The binder covers a surface made of helices and an adjoining stretch of strand, where hydrophobic side chains lie among charged ones. This surface belongs to a plasmid stabilization system protein from Bacteroidota, and the binder is a nanobody.

Target sequence: MEIILVWSQLAERQLRSIYDYYYVKASPSVAKKLTNRIVRKVSILEENPLIGQKEELLVDYTEDYRYLVEGNYKIVYWIQKQTITIAAIFDCRQNPVEMKNIT

Starting nanobody: QVQLQESGGGLVQPGGSLRLSCAASGFSLDDFIMSWVRQAPGEGREWVSSIIAFIDATFYAKSVKGRFTIARDNVKNTLYLLMDSLKSDDTAVYYCAKGRAIRLSAYGSWGQGTQVTVSS

The two are predicted to dock like this:
Amino acid sequence: MEIILVWSQLAERQLRSIYDYYYVKASPSVAKKLTNRIVRKVSILEENPLIGQKEELLVDYTEDYRYLVEGNYKIVYWIQKQTITIAAIFDCRQNPVEMKNIT
Amino acid sequence: QVQLQESGGGLVQPGGSLRLSCAASGFSLDDFIMSWVRQAPGEGREWVSSIIAFIDATFYAKSVKGRFTIARDNVKNTLYLLMDSLKSDDTAVYYCAKGRAIRLSAYGSWGQGTQVTVSS
């Protein structure tokens, strides 16, 4: 079975923003390590697409939205057939109502 | 204006090697996830490899892992695919693309491709 993993433009920009934030606030090494952890966590989905928890705030949408957690970050994704789309990467400390804006 | 131009394809014997190039203009390769995708005759497009340059992360399809290497040169703003131990199954048109997506019809950012033919 071939799993197709896709990063949305929003998720790509959020990953870069996380990198840039920690590059300035900590160091290039910390920024790289943190964002690599996020990317590695996402890569698990290629073997285990349904491993994430269902996203209750998005249950009214037609897509099967799920999430993974890495450190302080919530990685929201959805599944359609053999395609996994990384929809967004949010700080877990964010207001849950704001997360509904990713749609 | 964003442009991607692939080159470096050709005819090679099984077991041979090639280096594909993708010259990018209008954006920096460091700012984006970049990918190689291929399409064999009569088949759909297949993701081959991706790089997230700003964290030095590389990814490969199972079919090419250990044989292909994705790389970049930020000075030349050029993405590479180094292909070793080529097999007839690697025969395809190879495209570079912005992002890890293989839904190339929805994206405006890939080149015309470069043909790789592996034949004895």

Numbering runs sequentially along each chain, without an antibody scheme. Each step makes a substitution in the template, meaning the best nanobody so far. All structures and binding effects here are computed, not measured, and may be mistaken.

Is F59V a substitution we would regret ordering?

Result: Probably; predicted binding gets worse. In CDR2, F59 rests against target V39, whereas the valine variant has no reliable bound arrangement. Valine may be too short to cover that hydrophobic spot. F59 stays.

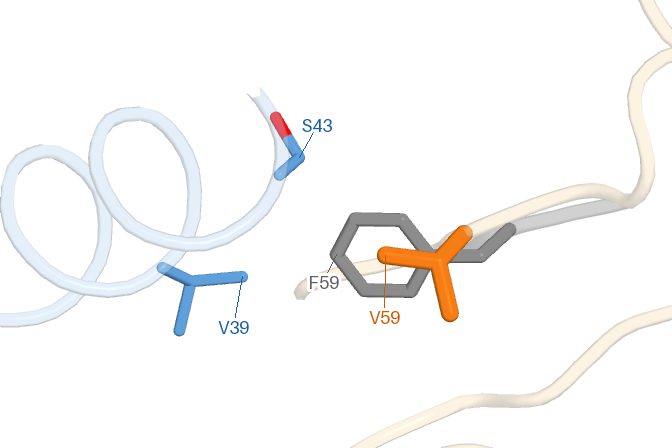
F59V beside target V39 and S43, with the old side chain gray, the new one orange and target residues blue. These views use one predicted model apiece and draw its polar contacts as dashes; only those that persist from model to model count as bonds in the text.

How does binding shift, if at all, with F54Y?

Result: It is predicted to shift sharply upward, and Y54 enters the template. This CDR2 phenylalanine lies against target L15, R16 and Y19. Tyrosine gives up L15, keeps the other two and adds a backbone hydrogen bond with Y19. Elsewhere, binder A106 gains a backbone hydrogen bond to target Q9, binder Y107 meets target S8 and Q9, and binder D30 loses its backbone bond to target R16. A ring with a polar tip may suit these partly polar neighbours, though the wider adjustments could also contribute.

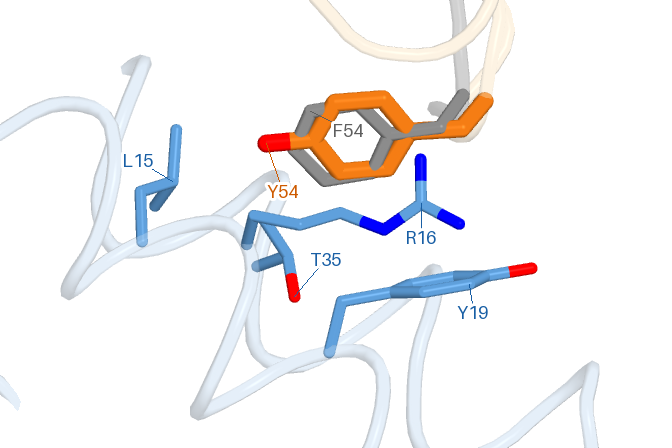
F54Y beside target L15, R16, Y19 and T35.

Should we expect Y54P to keep, gain or lose binding?

Result: It is expected to lose a great deal. The tyrosine's fit against target R16 and Y19 gives way to an uncertain placement of the nanobody. Proline removes the aromatic ring and constrains the backbone, and either could be responsible.

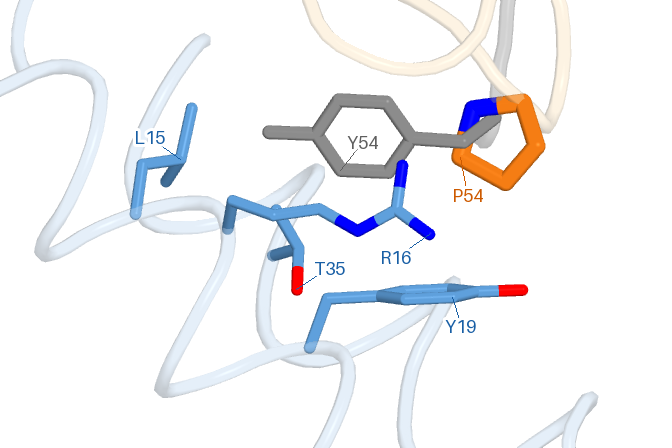
Y54P laid onto the template's pose, near target L15, R16, Y19 and T35.

Is R100Q expected to increase affinity?

Result: No; little change is expected, and R100 stays. This CDR3 arginine lies along target L5 and W7 and forms a salt bridge with target E46. Glutamine only grazes target L5, V6 and W7, while binder I33 gains a backbone hydrogen bond to target E12. The salt bridge appears dispensable, perhaps because the new bond compensates.

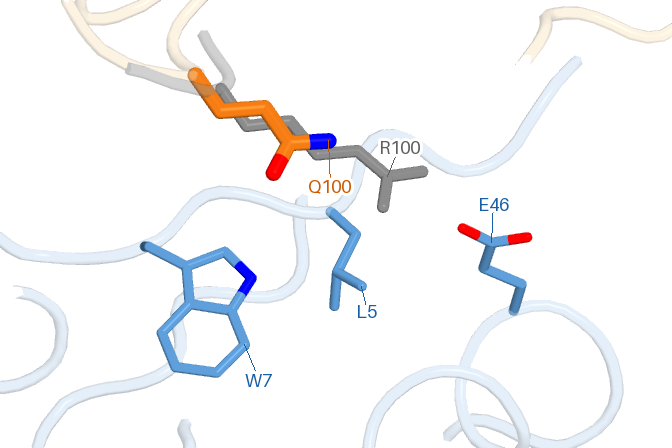
R100Q beside target L5, W7 and E46.

Does D56Q favour or disfavour binding?

Result: It strongly disfavours predicted binding. D56 in CDR2 pairs its negative charge with target K32. Neutral glutamine cannot form that salt bridge, and no convincing complex emerges, suggesting that the charge pair helps position the loop.

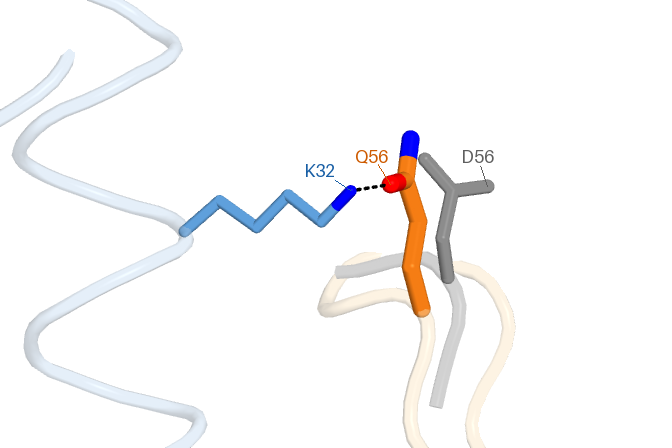
D56Q beside target K32.

Should Y54Q be considered a downgrade from the template?

Result: Yes, a large predicted downgrade. With the ring gone from target R16 and Y19, the nanobody cannot be placed reliably. Glutamine can form hydrogen bonds, so polarity alone seems insufficient here.

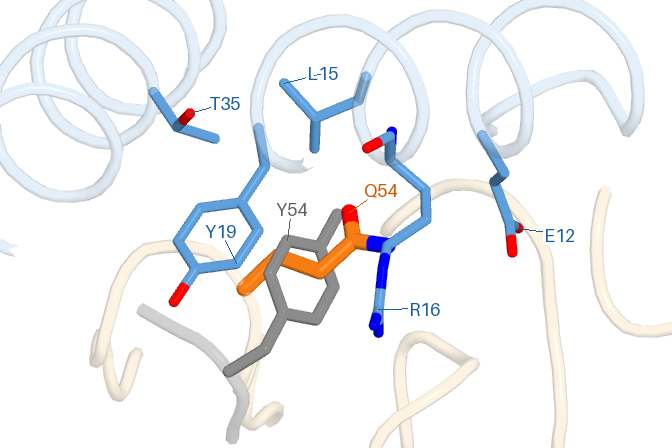
Y54Q laid onto the template's pose, near target E12, L15, R16 and Y19.

Would we regret ordering Y54L?

Result: Probably; computed binding gets much worse. Leucine offers hydrophobic bulk, yet yields no dependable binding arrangement. Target R16 and Y19 may need a flat aromatic face, which a branched side chain cannot supply.

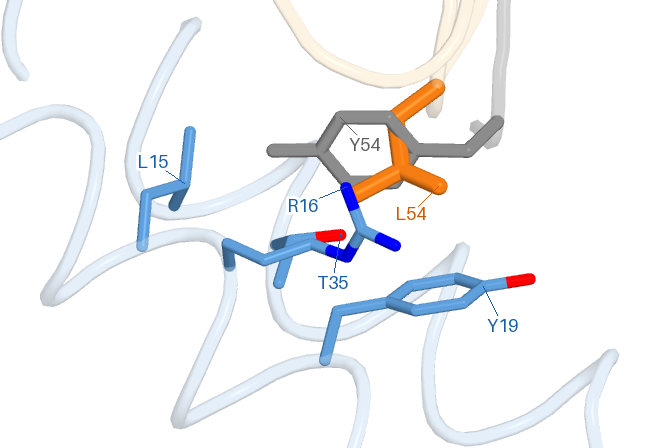
Y54L beside target L15, R16, Y19 and T35.

Which way, if any, does R103Y move binding?

Result: Far upward in the prediction, so Y103 joins Y54 in the template. The CDR3 arginine has no lasting contact with the target, whereas tyrosine hydrogen-bonds to target T83. Its stiffer side chain may hold a bonding group in place more readily. The gain comes although binder A106 loses its bond to target Q9 and binder Y107 leaves target S8.

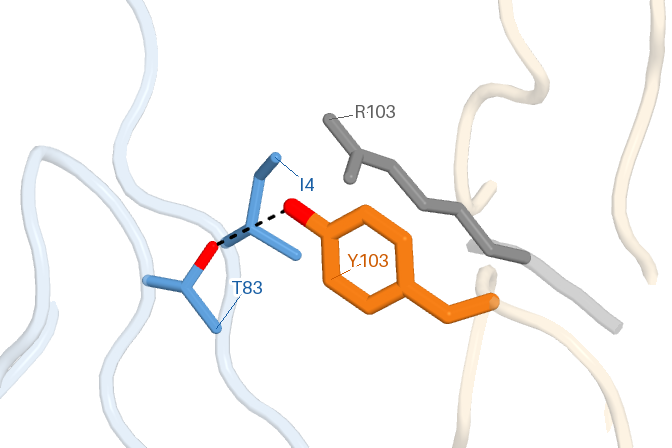
R103Y beside target I4 and T83.

Is F32H likely to keep, gain or lose binding?

Result: It is expected to keep it. F32 in CDR1 makes no persistent target contact, while histidine forms a hydrogen bond with target E12. That bond may only repay the cost of taking polar groups out of water. The template retains F32.

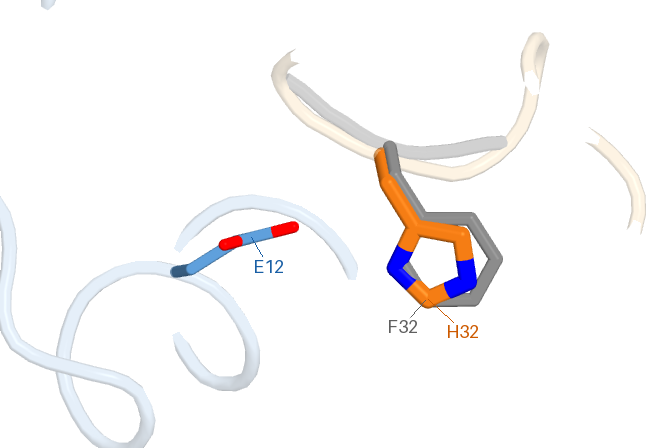
F32H beside target E12.

Do we expect Y54R to raise affinity?

Result: No; a steep decrease is expected. Tyrosine sits against target R16 and Y19, but the arginine variant finds no settled position. It loses the aromatic ring and may also bring a positive charge too near target R16.

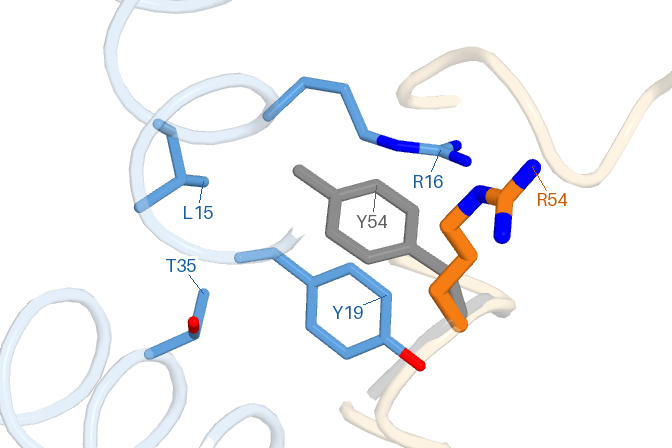
Y54R laid onto the template's pose, near target L15, R16, Y19 and T35.

Does G99L work for or against binding?

Result: Heavily against it, as modelled. G99 in CDR3 just brushes target E12, and leucine just brushes target W7. The nanobody shifts, and its R100 loses both the packing and the hydrogen bond with target L5, along with its backbone bond to target W7. Glycine's small size or flexibility probably lets its neighbour settle against the strand.

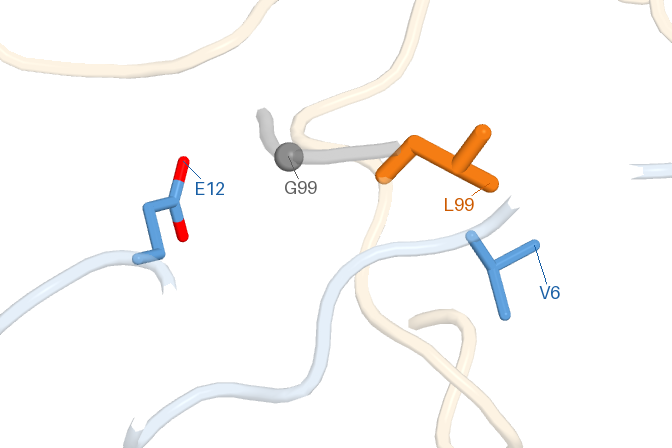
G99L beside target V6 and E12.

Is R100L a downgrade from the template?

Result: Yes, a severe one by prediction. Besides its packing and its salt bridge to target E46, arginine in this template hydrogen-bonds to the backbone of target L5 and W7. Leucine rests on target V6 and W7 without those polar links, and added packing between binder D56 and target K32 does not rescue it. Since glutamine is tolerated in an earlier template, polarity may matter more than charge.

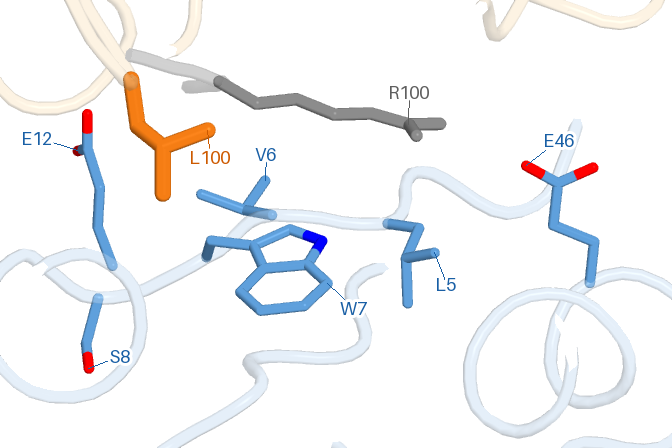
R100L beside target L5, V6, W7 and E46.

Is A101Y an order we would come to regret?

Result: Probably; predicted binding falls a long way. This CDR3 alanine lightly touches target V6. Tyrosine merely skims target L5, and binder R100 loses its backbone bond to target W7. The large ring seems to disturb the loop while adding little contact.

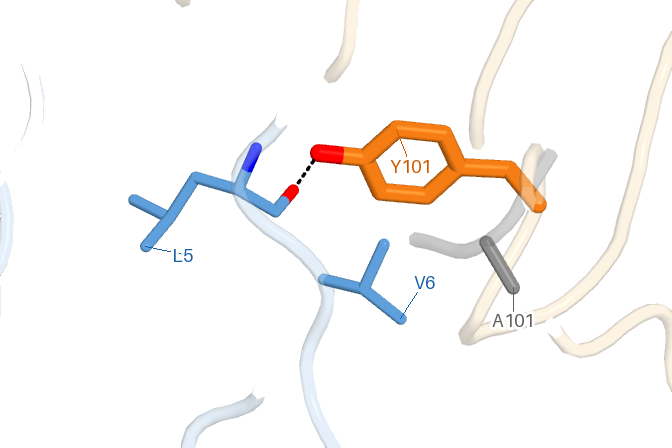
A101Y beside target L5 and V6.

Does binding shift with R100M?

Result: It is computed to shift steeply downward. Methionine lies against target V6 and W7 but lacks arginine's hydrogen bonds and salt bridge. New packing of binder D56 on target K32 and binder I102 on target V6 is not enough. As with leucine, hydrophobic contact seems a poor substitute for a polar side chain.

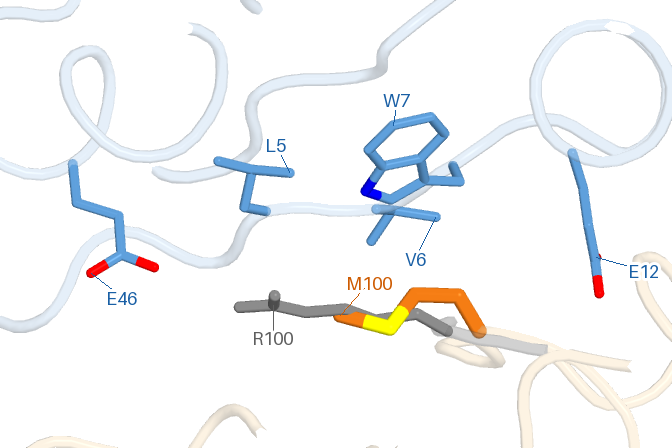
R100M beside target L5, V6, W7 and E46.

Would A101N keep, gain or lose binding?

Result: It is expected to gain binding, and N101 is carried forward. Asparagine sits against target V6, which alanine hardly reaches, and binder Y103 now also contacts target I4 and V6. A modest increase in size may fill space that cannot comfortably hold tyrosine.

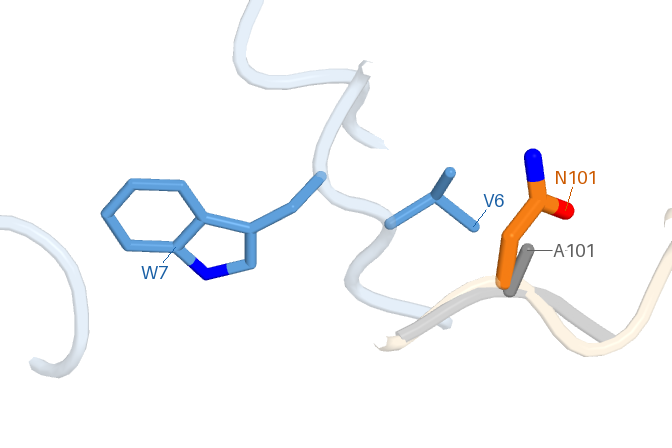
A101N beside target V6 and W7.

Should D31S increase affinity?

Result: No; essentially no change is expected, and D31 stays. This CDR1 aspartate engages target R16 through packing, a backbone hydrogen bond and a salt bridge, while serine scarcely touches it. The contacts do not explain why the loss costs so little.

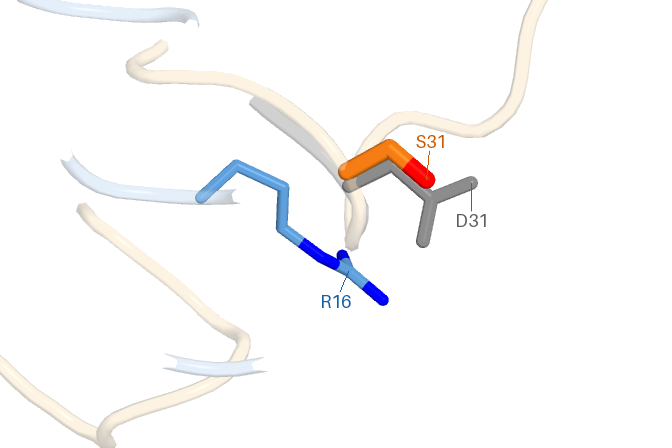
D31S beside target R16.

The best design of the series carries F54Y, A101N and R103Y. It is predicted to bind far better than the start, with a confidently modelled interface.

Its sequence: QVQLQESGGGLVQPGGSLRLSCAASGFSLDDFIMSWVRQAPGEGREWVSSIIAYIDATFYAKSVKGRFTIARDNVKNTLYLLMDSLKSDDTAVYYCAKGRNIYLSAYGSWGQGTQVTVSS

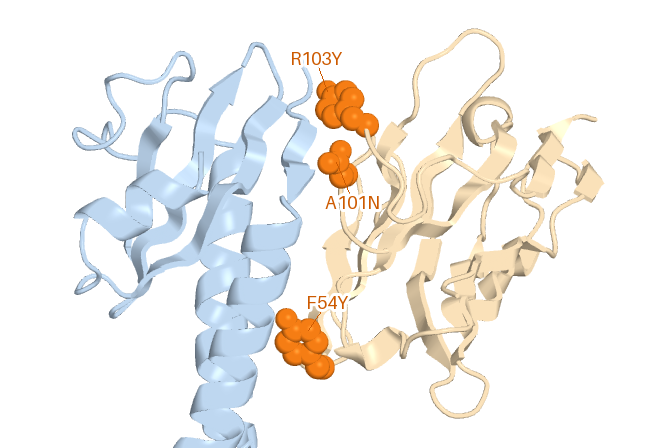
The whole final complex, with the target pale blue, the binder pale orange and the side chains that differ from the start as orange spheres.

What, then, does this target want from a binder? Along its helices, the predictions favour an aromatic ring at binder position 54, tyrosine above phenylalanine, against target R16 and Y19. They also favour a negative charge at 56 facing target K32, and phenylalanine over valine at 59 beside target V39. Binder I33, I52, I55 and I102 supply further packing across the site, though no step tests them.

Along the target's strands, the predictions favour glycine at binder position 99, a long polar side chain at 100, a modest one such as asparagine at 101 against target V6, and tyrosine at 103 reaching target I4, V6 and T83.

They disfavour non-aromatic residues at binder position 54, loss of the charge at 56, bulk at 99, hydrophobic replacements at 100 and a large ring at 101. A contact alone is an uncertain guide to predicted binding: D31S and R100Q each surrender a salt bridge at little cost, while D56Q fares far worse.